Substitutions in a helical minibinder against a bacterial toxin

The starting design was a 64-residue minibinder that laid its second helix across loops and helical segments of a bacterial toxin, with its first helix supplying peripheral contacts. All structures and binding effects described here came from computation, not measurement.

Target sequence: MKYKFDYPEEKNLIIKATRGVGFEEIIEAIESGKVLDDIDHFNKRRYPNQRILIVSIKNKVYAVPYVIDKVRKVRFLKTIYPNRNLKKKYLKI

Starting binder sequence: SIREQIAEKKIELKQLKKEYQRVENQVKKAGYSTPAVDQLLINLESEIYPTETEIIDLALELAQ

Predicted structure:
């Protein structure tokens, strides 16, 4: 993928404080090959233009909704959330 | 208004969390889950967490 990542700086600080993970850590994981999947959003009606990166960090699985901004040539990250049910789905053997 | 949008999203968030807890409690009581129930929980989480950050976005906009 040629597009760089971008994210909202103020929201990043709040997500770090409330969820213990930030977009910088997510981007590092993606660049290290820790992407498990890249899928359409589960709720296409509410979020019709969003995709979700499924990312693994230290035995946790995070969902990272994003949009593709073709004008700026970036993948704009919207939020980060941990998801044990996605962990169960993607890391379950 | 921004304040009204925040209030509406908070109501929606509360309803989503209540449904999530109801489903989790049913799985705990049953002692097992199914792929369909797991997907329902995933779908609910995909609305819960973005709704939380949408409220944050609106709160930040209101503060400007």
């Amino acid at each position: 993928m040629k597009y760089k990542f971008d994210y909202p700086e103020e929201k990043n600080l709040i997500i770090k404080a409330t969820r213990g993970v930030g977009f910088e850590e997510i981007i590092e994981a993606i660049e290290s090959g820790k992407v498990l999947d890249d899928i359409d959003h589960f709720n296409k009606r509410r979020y019709p233009n969003q995709r979700i990166l499924i990312v693994s960090i230290k035995n946790k699985v995070y969902a990272v909704p994003y949009v593709i901004d073709k004008v700026r040539k970036v993948r704009f990250l919207k939020t980060i959330y941990p998801n044990r049910n996605l962990k169960k789905k993607y890391l379950k053997i | 208004s921004i304040r009204e949008q925040i209030a509406e999203k908070k109501i929606e968030l509360k309803q989503l969390k209540k449904e999530y807890q109801r489903v989790e409690n049913q799985v705990k009581k049953a002692g097992y889950s199914t792929p369909a129930v797991d997907q329902l929980l995933i779908n609910l989480e995909s609305e819960i967490y973005p709704t939380e950050t949408e409220i944050i976005d609106l709160a930040l906009e209101l503060a400007q």

Binder I42, Y49 and P50 covered a surface that included target F42, Y47, Y81 and L86. Around it, acidic binder residues met basic target residues: E12, E47 and E54 paired with R46, E24 with R84, E52 with R19, and D57 with K11. Each mutant was built from, and compared with, the best design so far, termed the current lead.

The mutant I42->L + P50->N was predicted to improve binding greatly and became the current lead. Binder L42 lost contact with target K89 but added a backbone hydrogen bond to N83, while binder N50 kept target Y47 and lost Y81. Nearby, binder E45 took over the salt bridge to target R84 from binder E24 and also bonded to the R84 backbone. This rearrangement may have driven the gain, although neither substitution could be credited alone.

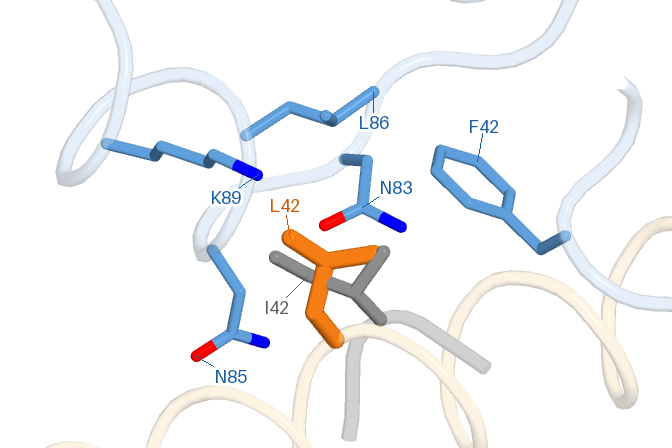
I42->L beside target F42, N83, N85, L86 and K89, with the old side chain gray, the new one orange and target residues blue. The close-ups each come from a single predicted structure, whose polar contacts are dashed; the text follows the consensus of the predictions, so the two can differ.

Under E52->D, predicted affinity held steady, and the lead was unchanged. The shorter carboxylate still reached target R19, and the loss of a backbone hydrogen bond from binder Y49 to that arginine had no evident cost.

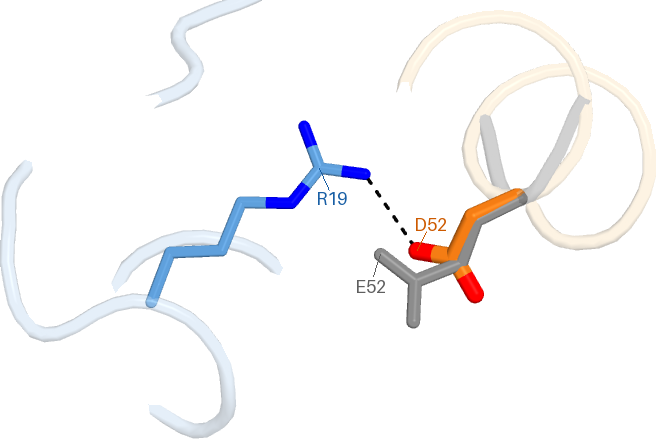
E52->D beside target R19.

The modelled effect of N50->L on target engagement was an improvement, and this mutant became the lead. Asparagine had rested against target Y47 alone, whereas leucine also reached F42 and Y81. A nonpolar side chain probably suited this aromatic cluster better than an amide, which is costly to bury without hydrogen-bond partners. Target F42 also exchanged its contact with binder L42 for one with binder E47.

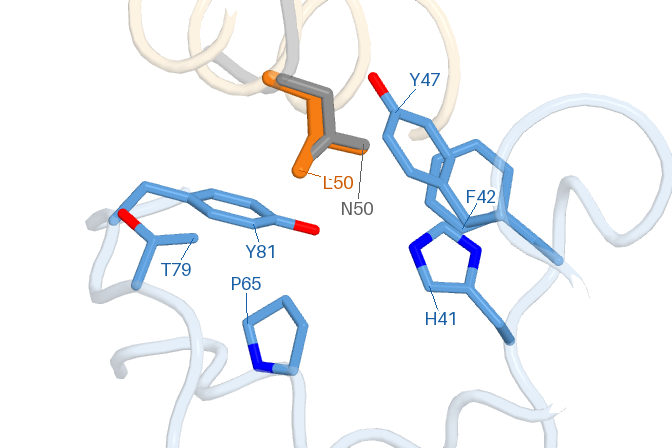
N50->L among target H41, F42, Y47, P65, T79 and Y81.

The pair E12->P + L42->K was predicted to weaken binding severely and was discarded. In the lead, binder E12 paired with target R46, and binder L42 lay against target N85 and L86. The mutant could not be placed reliably, so its contacts were unknown. Proline may have disrupted the first helix, or lysine may have brought charge into a packed site.

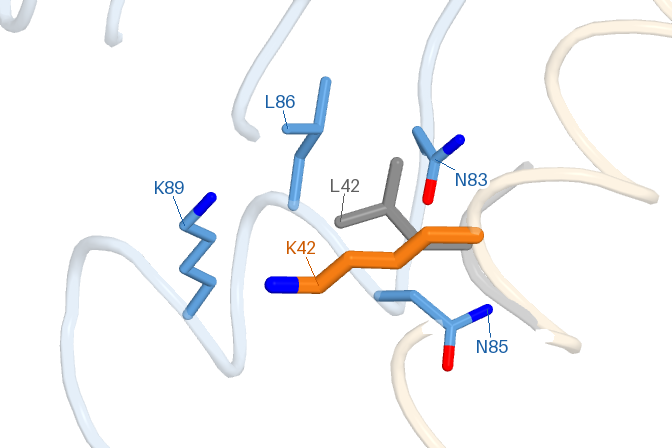
L42->K, superimposed on the earlier design's pose, near target N83, N85, L86 and K89.

Under E45->Q, computed affinity fell sharply, and glutamate was retained. Binder E45 had formed a salt bridge with target R84 and hydrogen bonds to N85 and the backbone of both residues. Glutamine kept the R84 backbone bond and packing against N83, but lost the salt bridge and the bonds to N85; binder Y20 also released target N85. Since the two side chains are similar in size, the charged carboxylate appeared to be what mattered.

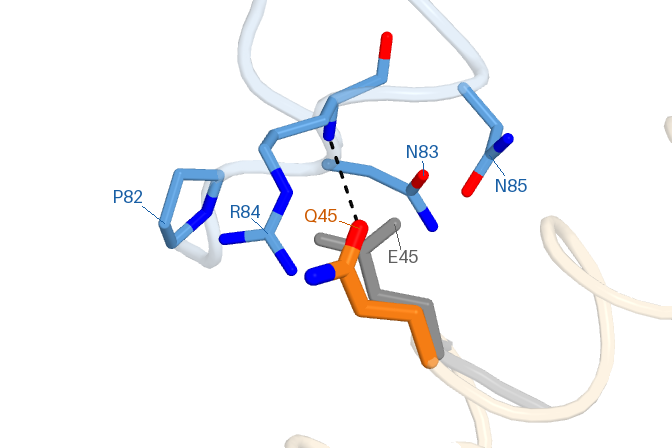
E45->Q beside target P82, N83, R84 and N85.

With E52->D, now tested in the lead carrying L50, predicted engagement was again comparable, and the substitution was not adopted. Either acid formed the salt bridge to target R19, suggesting that length mattered little here.

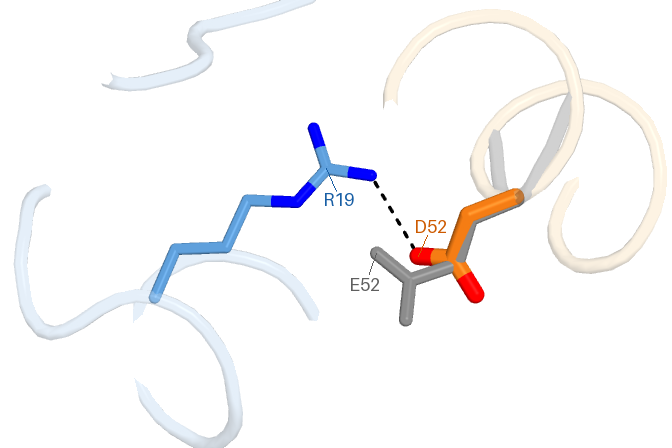
E52->D and neighbouring target R19.

The combination L41->F + E47->D + E54->L was expected to impair binding greatly and was dropped. Binder L41 had only grazed target N85, but binder E47 and E54 had both paired with target R46 and hydrogen-bonded to target N43 and Y47, respectively. No dependable binding mode emerged. Shortening one acid and removing the other may have undone this network, although the phenylalanine could also have contributed.

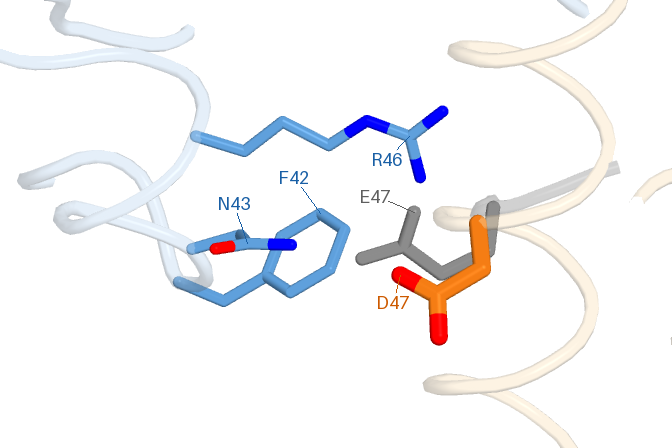
E47->D, superimposed on the earlier design's pose, near target F42, N43 and R46.

Under N43->Q, modelled affinity stayed level, and the lead stood. Binder N43 had rested on target F42, which glutamine scarcely reached, so this contact seemed to contribute little.

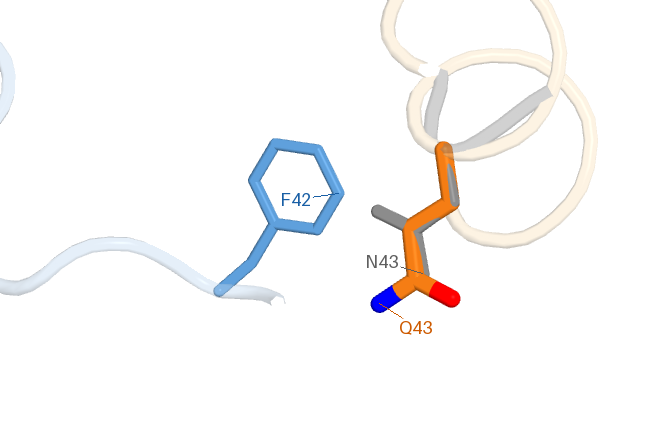
Binder N43->Q beside target F42.

The mutant Y20->S + L42->H + Y49->L had greatly reduced predicted engagement and was set aside. In the lead, binder Y20 hydrogen-bonded to target R84 and N85, binder L42 sat against target N85 and L86, and binder Y49 covered target Y81 and P82. The mutant's placement was too uncertain to assign contacts. Losing both tyrosine rings while making position 42 more polar plausibly stripped support from this stretch of the toxin.

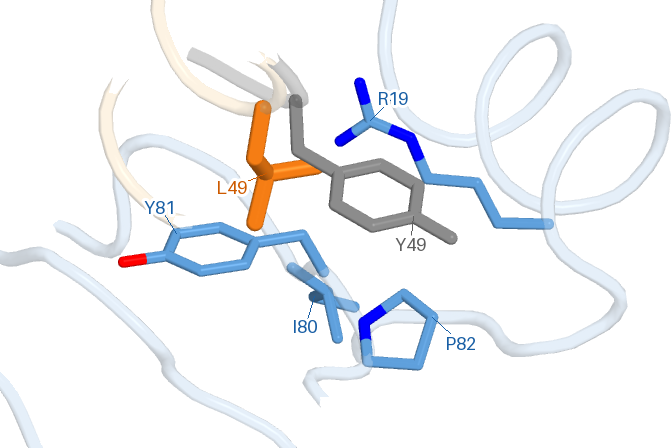
Y49->L, superimposed on the earlier design's pose, near target R19, I80, Y81 and P82.

The pair D38->S + E54->W was predicted to leave binding much as it was and was not carried forward. Binder position 38 made no persistent contact in either form. At binder position 54, tryptophan gave up the salt bridge to target R46 and the hydrogen bond to Y47 but lay against both residues, so its broad ring may have compensated for the lost polar interactions.

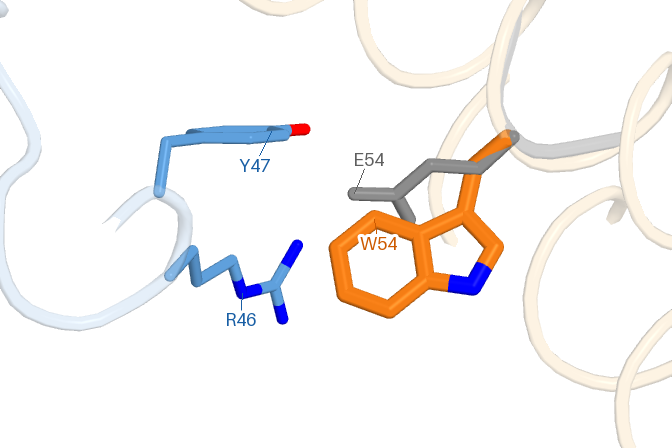
E54->W beside target R46 and Y47.

Under L42->M, computed affinity was essentially unchanged, and leucine stayed. Methionine preserved the backbone bond to target N83 and the packing against N85 and L86, and also reached K89. The site apparently accepted nonpolar side chains of different shapes.

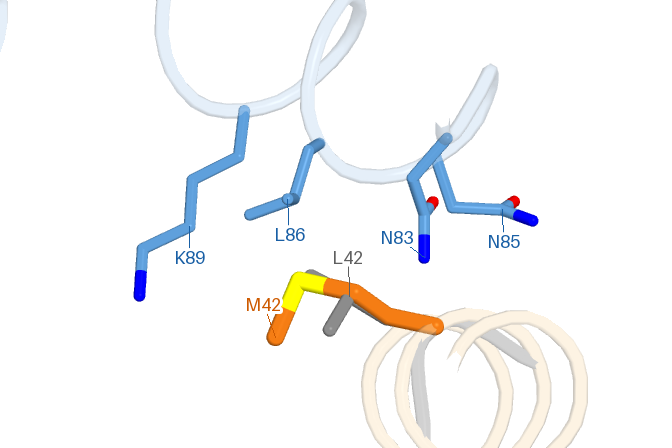
L42->M beside target N83, N85, L86 and K89.

Predicted engagement with V37->T was comparable to that of the current lead, which was kept. Neither valine nor the similarly shaped, more polar threonine touched the target consistently.

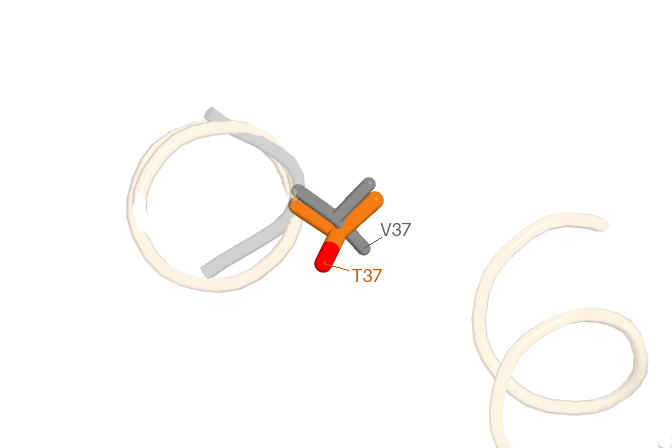
V37->T, with no target residue close enough to be drawn.

The pair S46->G + T53->I was predicted to worsen binding markedly and was rejected. Binder S46 had nestled against target F42 and Y81 and hydrogen-bonded to Y81 and N83, all of which glycine merely brushed. Binder T53 had hydrogen-bonded to target R19 and T79, whereas isoleucine leaned on target K11 instead. The loss of either hydroxyl, or glycine's tendency to destabilize helices, could have been responsible.

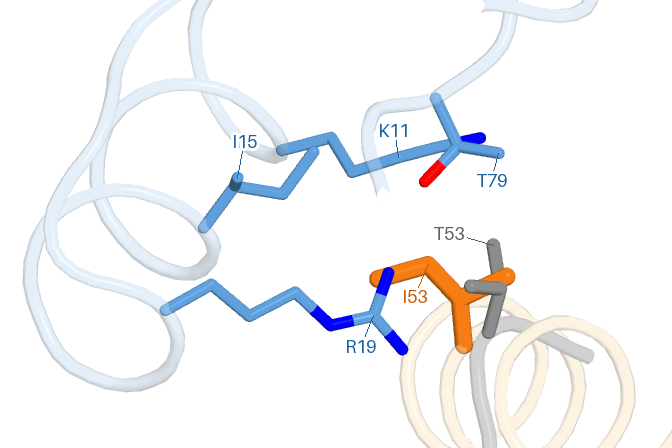
T53->I among target K11, I15, R19 and T79.

Under N43->I + S46->I + D57->G, modelled affinity dropped steeply, and the lead was retained. The binder adopted a different pose, in which its I43 met target I39, H41, F42 and I52, and its I46 met target I52, P65 and Y81. The hydrogen bonds of binder S46 and the salt bridge from binder D57 to target K11 were gone. The new hydrophobic contacts apparently could not replace the original arrangement.

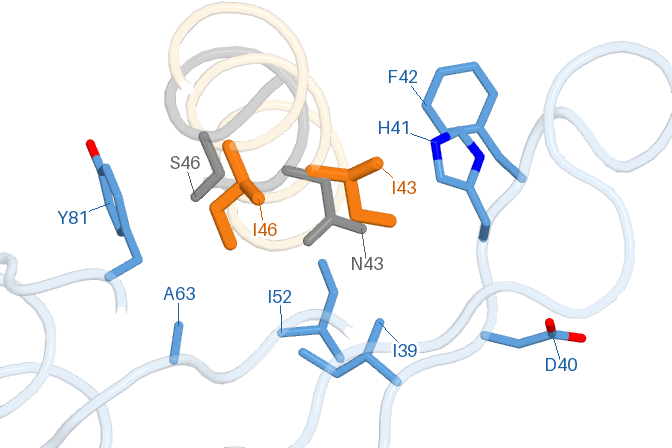
S46->I and N43->I, with the old binder superimposed on the new pose, near target I39, H41, F42, I52 and Y81.

The computed effect of L41->F alone was reduced engagement, so leucine remained. Both side chains only skimmed target N85, and their own contacts did not explain the decline. The bulkier ring may have acted indirectly, since binder Y20 lost its bond to target N85, and binder E45 lost its packing against target R84 and its bond to the N85 backbone.

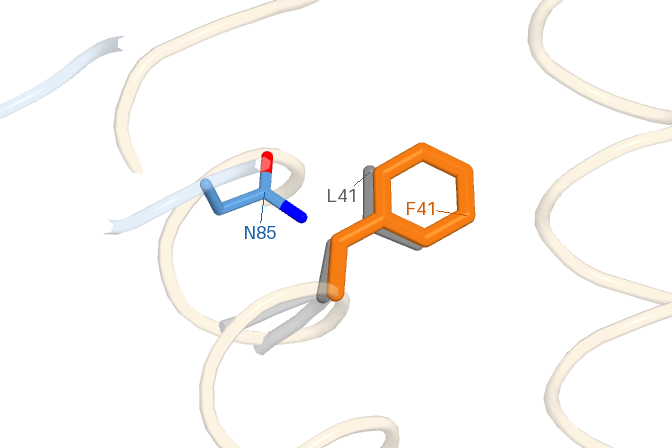
L41->F beside target N85.

The pair Y20->L + Y49->K was expected to weaken binding greatly and was not kept. Binder L20 could not reproduce the tyrosine's hydrogen bonds to target R84 and N85, and binder E45 lost its bond to the N85 backbone. Binder K49 still contacted target R19 and Y81 but traded packing against P82 for a bond to its backbone. The cost could have arisen at either position.

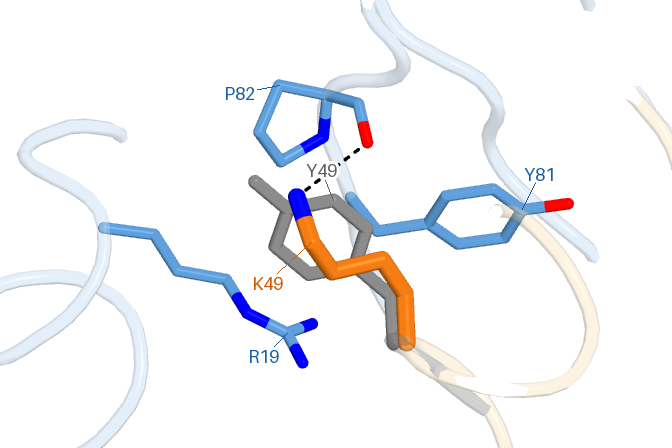
Y49->K beside target R19, Y81 and P82.

Under E45->T + E54->D, predicted affinity fell far below that of the lead, which stayed in place. Binder D54 preserved the polar links to target R46 and Y47, though not the packing against Y47. Binder T45 retained only packing against target N83, and binder Y20 lost its bond to target N85. The resemblance to E45->Q pointed to position 45 as the likelier cause; in both mutants, binder E24 resumed its salt bridge to target R84 without offsetting the loss.

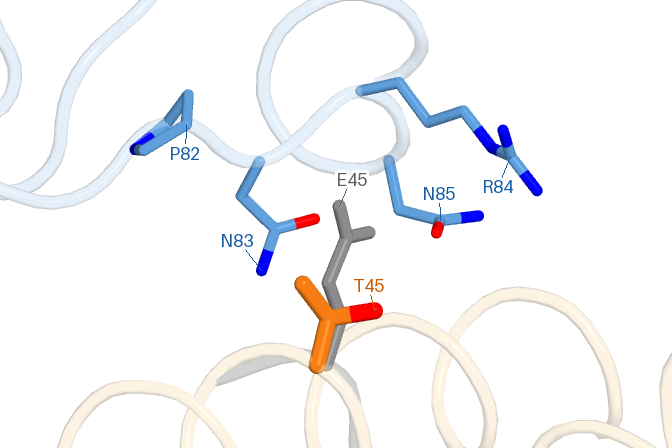
E45->T beside target P82, N83, R84 and N85.

With L42->I + Y49->W + E52->D, modelled engagement improved, and all three substitutions were carried forward. Binder I42 kept leucine's contacts and added target K89, while binder D52 maintained the salt bridge to target R19. Binder W49 still covered target Y81 and P82, replaced a backbone bond to R19 with packing, and hydrogen-bonded to the P82 backbone. Because E52->D alone had been neutral, as had reaching K89 with methionine, the larger indole ring was the most plausible contributor, although it was never tested separately.

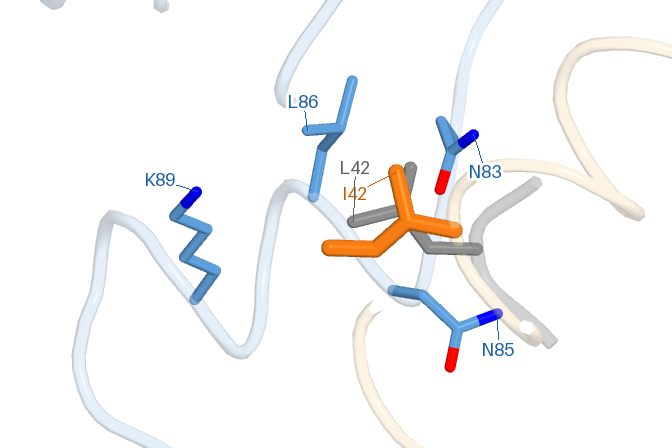
L42->I beside target N83, N85, L86 and K89.

This mutant was the best design overall, with a confidently modelled interface and far better predicted binding than the start. Position 42 having reverted to isoleucine, its net changes were Y49->W + P50->L + E52->D.

Final binder sequence: SIREQIAEKKIELKQLKKEYQRVENQVKKAGYSTPAVDQLLINLESEIWLTDTEIIDLALELAQ

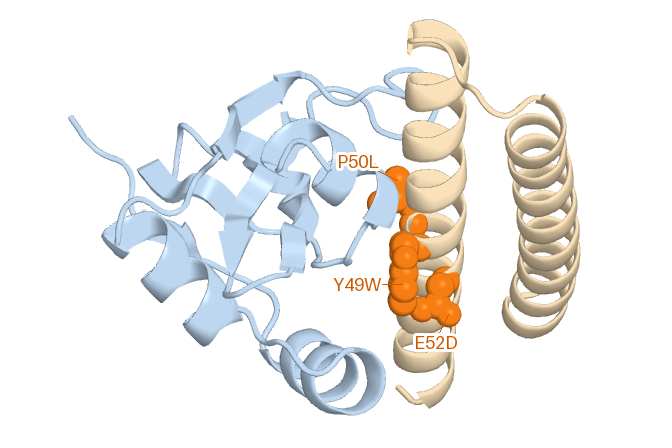
The final complex, with the target pale blue, the binder pale orange and side chains that differ from the start as orange spheres.

Overall, the predictions favored a helix that presented nonpolar side chains to the toxin's aromatic patch and acids to the surrounding basic residues. The preferred packing came from binder L50 against target F42, Y47 and Y81, an aromatic residue at binder position 49 (tryptophan in the best design) over target Y81 and P82, and isoleucine, leucine or methionine at binder position 42 against target N85 and L86. The clearest polar requirement was binder E45 at target R84 and N85. The hydroxyls of binder Y20, S46 and T53, and the acids E47 and D57 facing target R46 and K11, also appeared worth keeping, although they were changed only in combinations. Binder position 52 accepted either acid opposite target R19, and position 54 tolerated tryptophan in place of glutamate. The predictions disfavored neutralizing binder E45 or placing phenylalanine at position 41 and, less conclusively, introducing proline or glycine into the helices or lysine or histidine at position 42.